Side-chain changes in a minibinder against a Shewanella DUF4304 protein

The target is a DUF4304 domain-containing protein from Shewanella.

Target sequence: MNSLFSGVSAQGAHMLNEFITLFISPILKKYGFKKQGLKWNRTVGDVIQVIDIQKQKYGQLHFTINVGVLHTHCGNAFEIDMTKFINEVVCFPRFRLKNYVLDSQFGNGEWWPIGEEVQWQMVGGEVSMSLERILLPVLDEVNSAATVLKFAEVFSRPNLPPPQVLQKSILLYLMGEVDESQKLIEVIASGNSWEKRAGFVRIYIRKLSNE

Starting binder sequence: MVTLKKVEVKGDVKPDKEIMEAEVDGEKKTLKLLSSHTVNGKEIKIFKADDGKIYVAVKEDGKWKWYEVESEDESSAEVGSFRILWALKKLDLI

The predicted pose of the binder on its target:
């Protein structure tokens, strides 16, 4: 098992940590998120909401803000220990915040640069605004299977990978869309890589129907 | 709070144009395309007008329906495509 390590220099890592302390952590703490490393979690209703920072260096240090949500029934069906910090990679939907910043001062890409102090404060302003005025008001409303489904219809890419299809099937079941739920599970169960998880999802849904 | 007000637009929305001239509720404006999205097979385009207002167009059944984005506490530009798309979804417009 190897771990992936970003090519971030020690100087770049210090700059990003200071940036987070100044422009990100205070806002997320104010809104009830708890932090572990570069990840933040909070629970709203039946939904765990996840924000994390991912680093990248190609010449200059860049970072992106990943956002995701995990419905607790989806977490249970995937045997995720929700007493521990949730990683964005297990979420449905999940996306990068900068894709939804209109007229970004830093171009159309998914990544913000981190560098000189003047640029740093301008990046900080856009990031702070994106969190507090763009993202968080919507996340406050994403608290149930119904709102996660609506959220995913808008903020998911068109071709969902198998685990997200299975999470969607669970949410559809919770909304009473039993036939559509079963259709999605069968698509995954007939494949090669995720058929075992599809089986667990069927078992989990059967448990819900017997409650 | 973000709200969407239906408006009447006379103008041709073209896939490759970044800038279009249009008449919005009888007033001539220049609209700059800011972003494009597809949700549930519906095409969505978000424009900034030369007066600073934000408009969103949703293509349904071959026709474009247009809305002005309004916000009580913020400029329309500060709400981002994220809140505009969410508002459209909550109103079942996409």
């Amino acid at each position: 098992m190897n771990s992936l390590f970003s090519g971030v220099s020690a100087q770049g890592a210090h700059m990003l940590n200071e940036f987070i302390t100044l422009f990100i952590s205070p806002i997320l703490k104010k809104y009830g998120f708890k932090k572990q490393g570069l990840k933040w979690n909070r629970t709203v209703g039946d939904v765990i909401q996840v924000i994390d920072i991912q680093k990248q260096k190609y010449g200059q240090l860049h970072f992106t803000i990943n956002v995701g949500v995990l419905h607790t029934h989806c977490g249970n069906a995937f045997e995720i220990d929700m007493t521990k910090f949730i990683n964005e990679v297990v979420c449905f939907p999940r996306f990068r915040l900068k894709n939804y910043v209109l007229d970004s001062q830093f171009g159309n890409g998914e990544w913000w640069p981190i560098g000189e102090e003047v640029q740093w404060q301008m990046v900080g302003g856009e990031v702070s605004m994106s969190l507090e005025r763009i993202l968080l008001p919507v996340l406050d409303e994403v608290n149930s299977a119904a709102t996660v489904l609506k959220f995913a219809e808008v903020f998911s890419r068109p071709n969902l990978p198998p685990p997200q299809v299975l999470q969607k099937s669970i949410l559809l079941y919770l909304m009473g869309e039993v036939d559509e739920s079963q259709k999605l599970i069968e698509v995954i169960a007939s494949g090669n890589s995720w058929e075992k998880r599809a089986g667990f999802v069927r078992i989990y849904i059967r448990k819900l129907s017997n409650e | 709070m973000v709200t969407l007000k239906k408006v009447e637009v006379k103008g041709d929305v073209k896939p490759d144009k970044e800038i279009m001239e249009a008449e919005v509720d009888g007033e001539k404006k220049t609209l700059k395309l800011l972003s494009s999205h597809t949700v549930n097979g519906k095409e969505i385009k978000i424009f900034k007008a030369d007066d600073g207002k934000i408009y969103v167009a949703v293509k349904e059944d071959g026709k474009w329906k247009w809305y002005e984005v309004e916000s009580e506490d913020e400029s329309s530009a500060e709400v981002g495509s994220f809140r505009i798309l969410w508002a459209l979804k909550k109103l079942d417009l996409i």

Every structure and binding effect described here is computed, not measured.

Step 1. Is complex formation with the target predicted to be favoured or disfavoured by the binder change Lys90Leu?

Result: Neither; predicted formation is about the same. Lys90, on the binder's helix, forms a salt bridge with target Glu141, whereas leucine only grazes target Glu141 and Lys150. The bridge seems dispensable. The starting design remains the parent sequence, on which the next change is made.

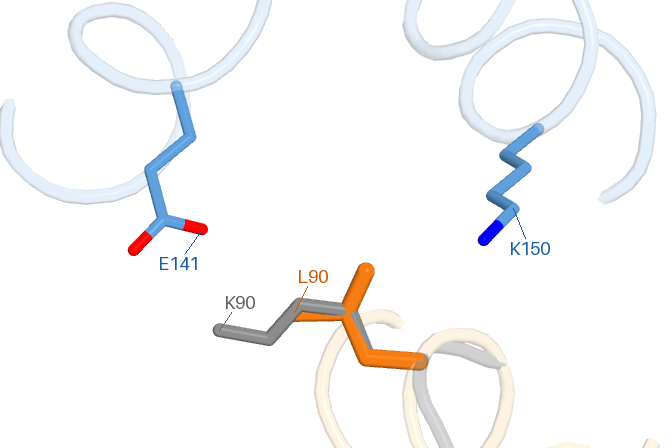
Lys90Leu beside target Glu141 and Lys150, with the old side chain gray, the new one orange and target residues blue. Only one of the repeated predictions is pictured each time, with dashes for its possible hydrogen bonds; only those that persist from model to model count as bonds in the text.

Step 2. Does the Trp86Ile variant lose or gain predicted affinity relative to the parent sequence?

Result: It loses a great deal of predicted affinity. Trp86, on the helix, lies against target Val138, Val142, Lys150 and Phe151 and hydrogen-bonds to Glu141. The variant cannot be placed reliably on the target, perhaps because isoleucine is too small to cover this patch. Tryptophan stays.

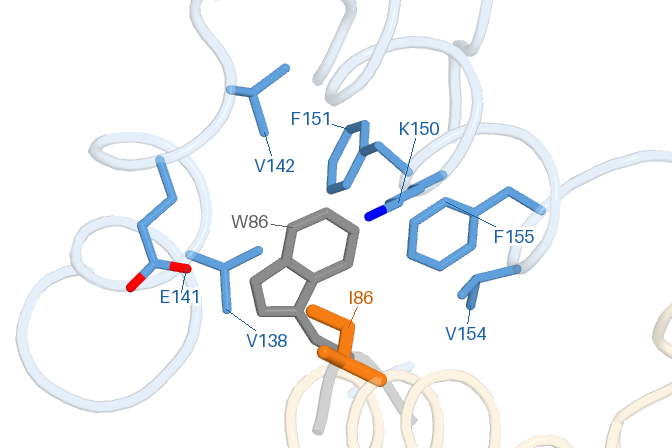
Trp86Ile with target Val138, Glu141, Val142, Lys150 and Phe151.

Step 3. Would His37Arg be expected to give a better binder than the parent sequence?

Result: No, an equivalent one is predicted. Both side chains reach from the binder's third strand to rest on target Tyr100, and arginine's charge finds no new partner. Histidine stays.

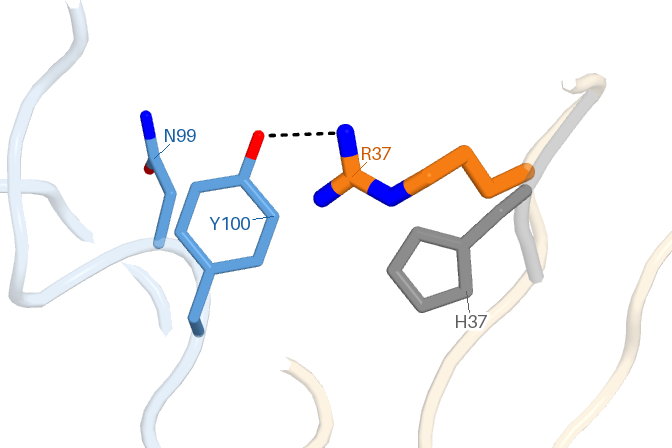
His37Arg with target Asn99 and Tyr100.

Step 4. Would the Leu85Gln variant bind the target better or worse than the parent sequence?

Result: Worse, as modelled. Leu85, on the helix, meets target Tyr100, Val154 and Phe155, while glutamine keeps only Val154. Binder His37 also loses target Tyr100, binder Ile46 loses target Leu102, and binder Ser81 loses its backbone-to-backbone hydrogen bond with Tyr100. A polar amide on this hydrophobic surface apparently loosens its surroundings too. Leucine stays.

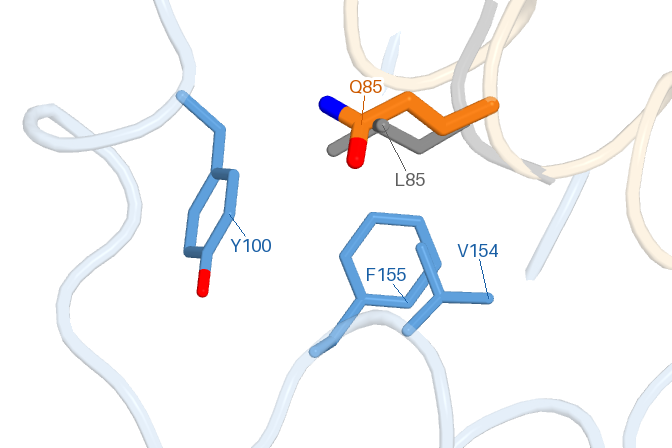
Leu85Gln with target Tyr100, Val154 and Phe155.

Step 5. How would binding shift if the binder took on Asp73Glu?

Result: It is predicted to strengthen. Asp73, in a loop, makes no lasting contact with the target. Glutamate lies against target Arg133 and forms a salt bridge with it, probably because the extra methylene brings the same charge within reach. Asp73Glu enters the parent sequence.

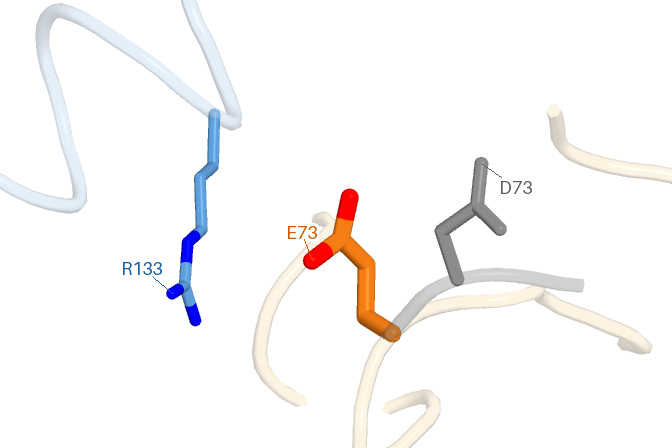
Asp73Glu with target Arg133, the old binder laid onto the new pose.

Step 6. Is complex formation favoured or disfavoured by Lys89Ala?

Result: Disfavoured, in the prediction. Lys89, on the helix, runs along target Lys150, Glu153 and Val154 and pairs with the charge of Glu153. Alanine meets only Lys150, through packing and a backbone hydrogen bond. A new salt bridge from binder Asp92 to Lys150 apparently cannot compensate, and lysine stays.

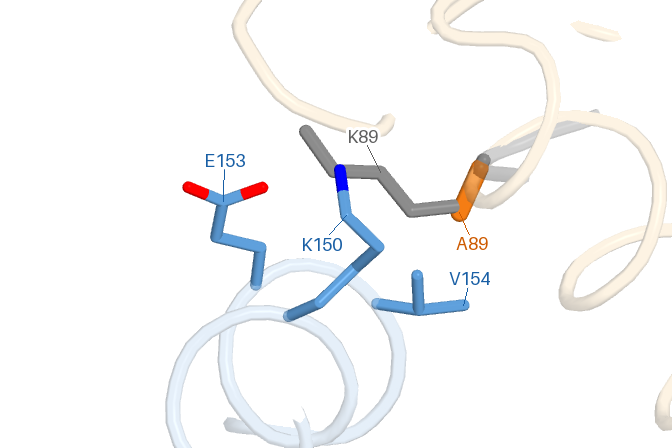
Lys89Ala with target Lys150, Glu153 and Val154.

Step 7. Does the Phe82Tyr variant lose or gain affinity?

Result: Its predicted affinity falls steeply. Phe82, on the helix, sits in a pocket of target Phe95, Tyr100, Ile134, Leu135, Val138, Phe151 and Phe155. Tyrosine keeps these neighbours and hydrogen-bonds to the Leu135 backbone, but binder Glu73 loses its bridge to target Arg133. Burying a hydroxyl may cost more than the new bond repays. The change is dropped.

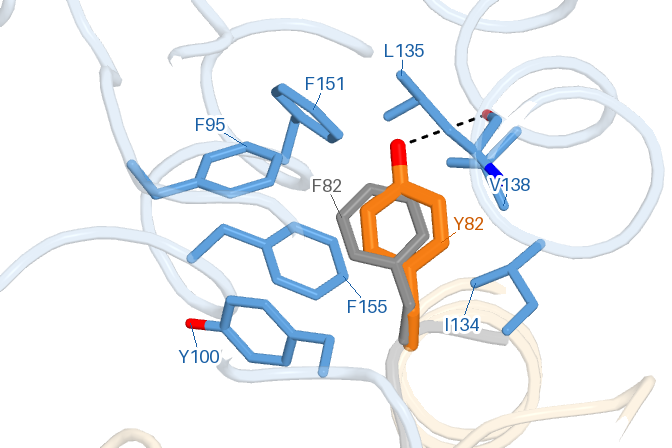
Phe82Tyr with target Phe95, Tyr100, Leu135, Phe151 and Phe155.

Step 8. Would Phe82Ile give a better binder?

Result: No, the prediction is an equivalent binder. Isoleucine gives up target Leu135 and Phe151 but touches the rest of the pocket, suggesting that an aromatic ring is unnecessary. The parent sequence is unchanged.

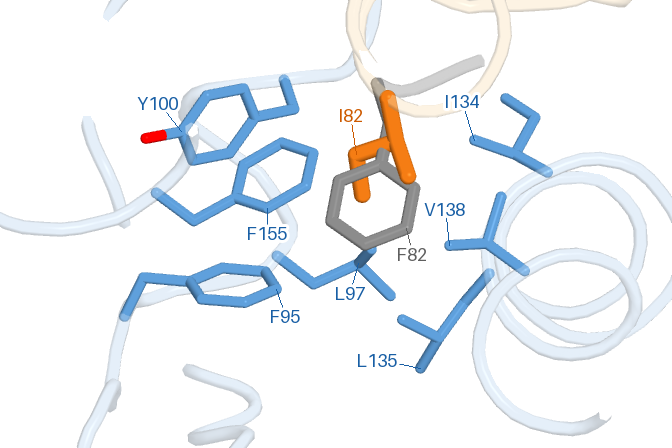
Phe82Ile with target Phe95, Tyr100, Ile134, Val138 and Phe155.

Step 9. Would the Ala77Glu variant bind better or worse than the parent sequence?

Result: It is computed to bind worse. Ala77, in a loop, brushes target Leu102, and glutamate finds no stable partner. Repulsion from target Asp103 is conceivable, but the contacts do not explain the loss. Alanine stays.

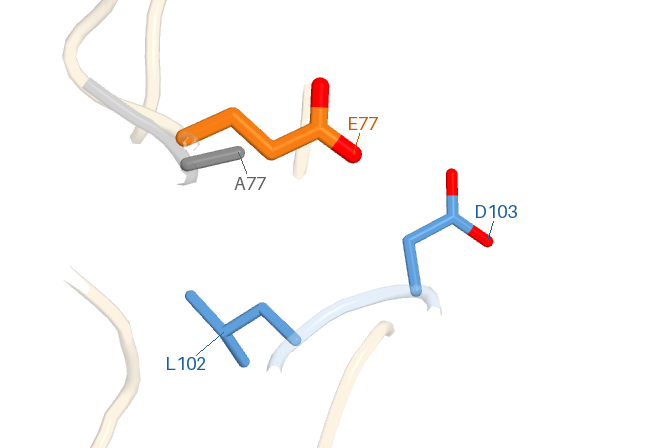
Ala77Glu with target Leu102 and Asp103.

Step 10. How would binding shift with Phe82Leu?

Result: It is expected to strengthen. Leucine touches target Phe95, Tyr100, Ile134, Val138 and Phe155, releasing Leu135 and Phe151, while binder Arg83 gains contact with Val138. Isoleucine has the same partners without the benefit, so leucine's different branching may let the helix settle more comfortably. Phe82Leu joins Asp73Glu in the parent sequence.

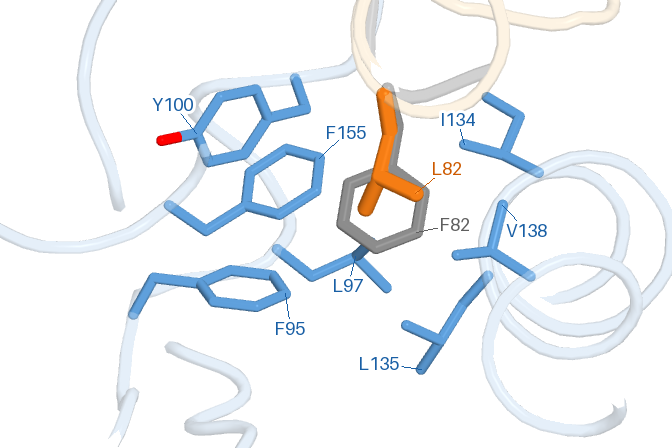
Phe82Leu with target Phe95, Tyr100, Ile134, Val138 and Phe155.

Step 11. Is complex formation favoured or disfavoured by Lys32Arg?

Result: Neither, as modelled. Lys32, on the third strand, has no persistent contact with the target, whereas arginine forms a salt bridge with target Asp103. Competition from water may leave that pairing worth little. Lysine stays.

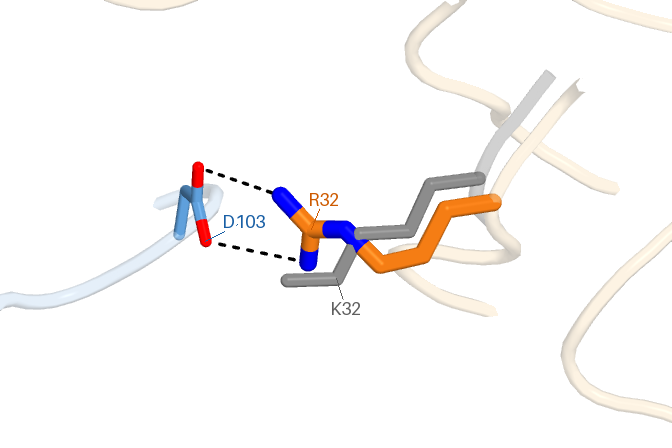
Lys32Arg with target Asp103.

Step 12. Does the Glu78Gln variant lose or gain affinity?

Result: Neither gain nor loss is predicted. Glu78, in a loop, forms a salt bridge with target Arg133; neutral glutamine only skims target Met129, Arg133 and Ile134. Binder Arg83 also loses target Val138. Binder Glu73 may be partner enough for Arg133. The change is not kept.

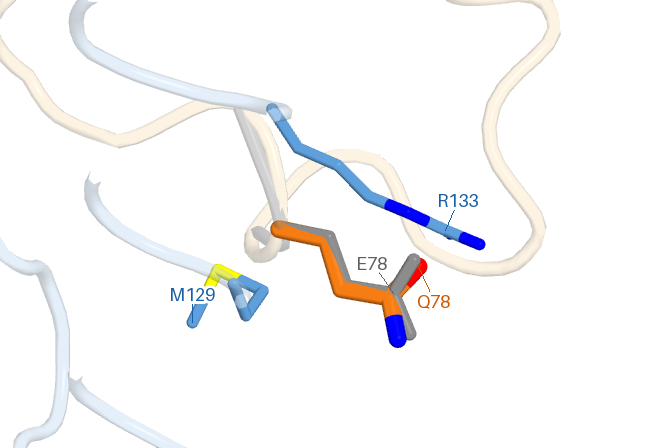
Glu78Gln with target Met129 and Arg133.

Step 13. Would Trp86Phe give a better binder?

Result: No, a worse one is predicted. Phenylalanine contacts target Val138, Glu141, Lys150, Phe151 and Phe155, and binder Asp92 gains a salt bridge to Lys150. However, the contact with target Val142 and the hydrogen bond to Glu141 disappear, suggesting that tryptophan's breadth, its ring NH or both matter. Tryptophan stays.

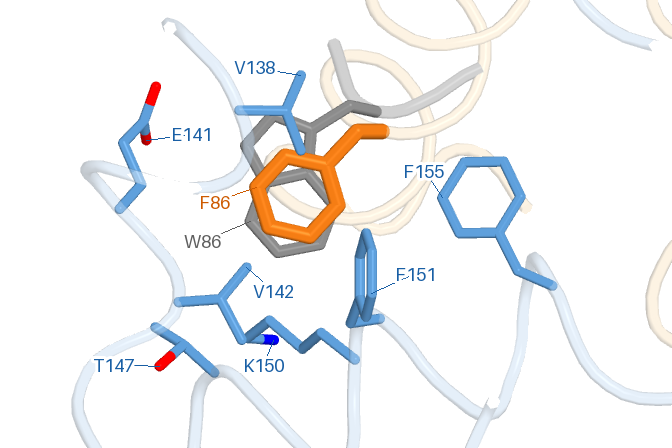
Trp86Phe with target Val138, Glu141, Val142, Lys150 and Phe151.

Step 14. Would the Leu82Ala variant bind better or worse than the parent sequence?

Result: Neither; modelled binding is about the same. Alanine retains only target Tyr100 and Phe155. Binder Arg83 and Leu85 lose target Val138 and Phe155, respectively, while binder Trp86 and Lys90 gain packing against target Glu141, which may offset the emptier pocket. Leucine stays.

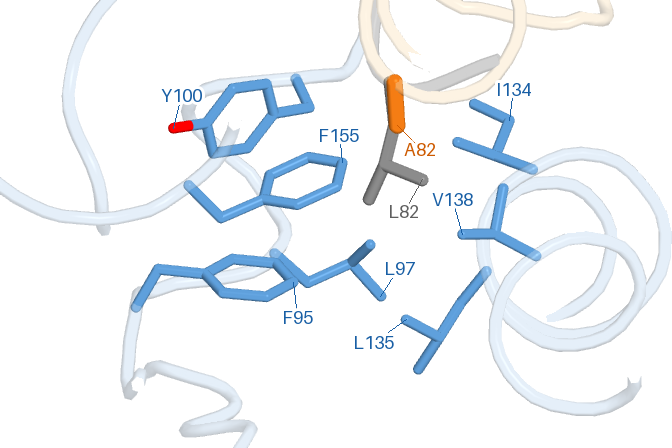
Leu82Ala with target Phe95, Tyr100, Ile134, Val138 and Phe155.

Step 15. How would binding shift if the binder took on Leu82Lys?

Result: It is predicted to weaken greatly. Leucine's place in the pocket gives way to a complex with no dependable arrangement, so lysine's contacts are unknown. The likely problem is burying a charge among hydrophobic side chains. The change is dropped.

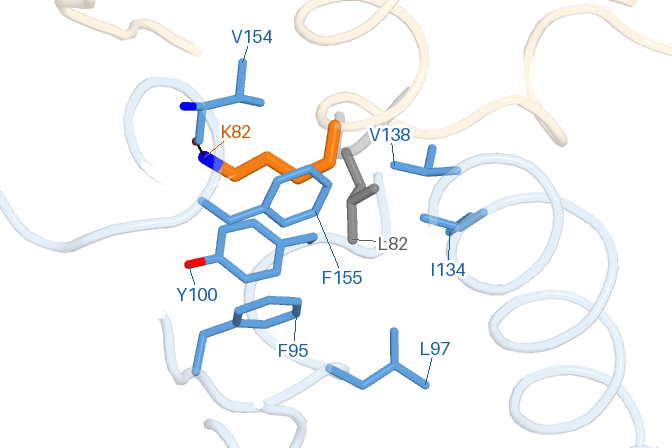
Leu82Lys with target Phe95, Tyr100, Ile134, Val138 and Phe155.

Step 16. Is complex formation favoured or disfavoured by Asn40Ser?

Result: Neither; computed formation is essentially unaffected. In the parent sequence, loop residue Asn40 makes only glancing contact with target Glu153, and the smaller polar serine does likewise. Asparagine stays.

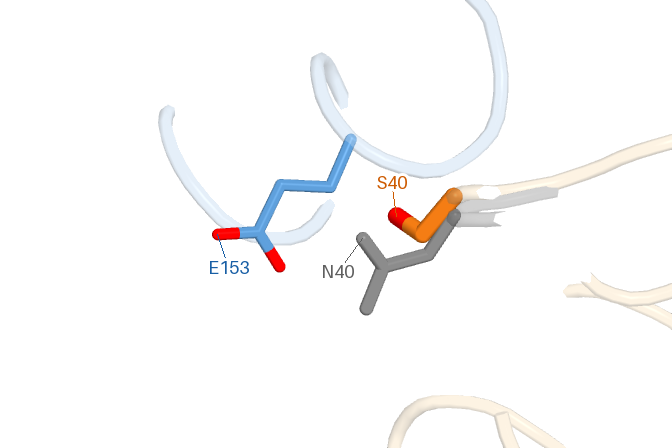
Asn40Ser with target Glu153.

Step 17. Does the Glu78Asp variant lose or gain affinity?

Result: Predicted affinity stays about level. The shorter aspartate keeps the charge but loses the salt bridge to target Arg133, only lightly touching that residue, Met129 and Ile134. As with glutamine, the bridge appears expendable. Glutamate stays.

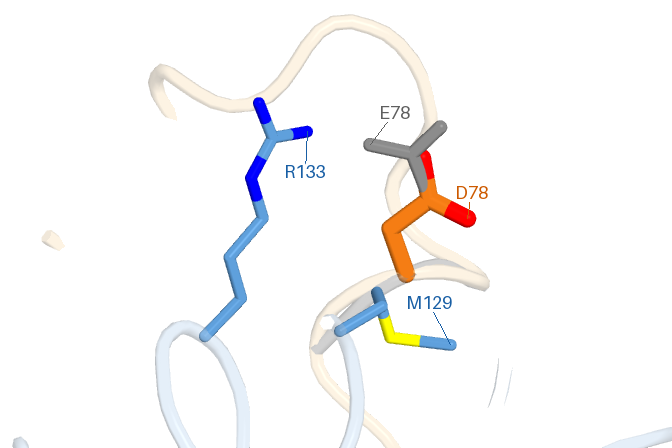
Glu78Asp with target Met129 and Arg133.

The best design overall is Asp73Glu/Phe82Leu, predicted to bind far better than the starting design, with a confidently modelled interface.

Final binder sequence: MVTLKKVEVKGDVKPDKEIMEAEVDGEKKTLKLLSSHTVNGKEIKIFKADDGKIYVAVKEDGKWKWYEVESEEESSAEVGSLRILWALKKLDLI

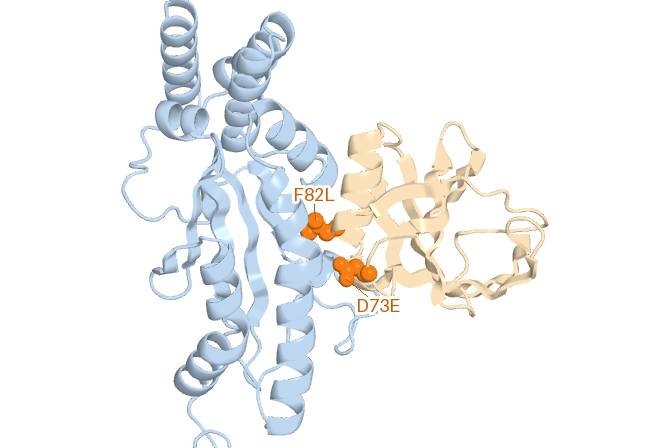
The whole final complex, with the target pale blue, the binder pale orange and the side chains changed by Asp73Glu/Phe82Leu as orange spheres.

What does this target want from a binder? The predictions favour a helix that presents nonpolar side chains to the target surface around Tyr100, Val138 and Phe155. Binder position 86 favours tryptophan, which both covers that surface and hydrogen-bonds to target Glu141, and position 85 favours leucine over glutamine. At position 82, nonpolar character seems to count more than bulk: leucine improves on phenylalanine, yet alanine does about as well as leucine.

Around this core, the predictions favour binder Lys89 pairing with target Glu153 and binder Glu73 reaching target Arg133, while salt bridges from binder positions 32, 78 and 90 make little difference individually. They disfavour tyrosine or lysine at 82, a polar amide at 85, smaller side chains at 86, alanine at 89 and glutamate at 77.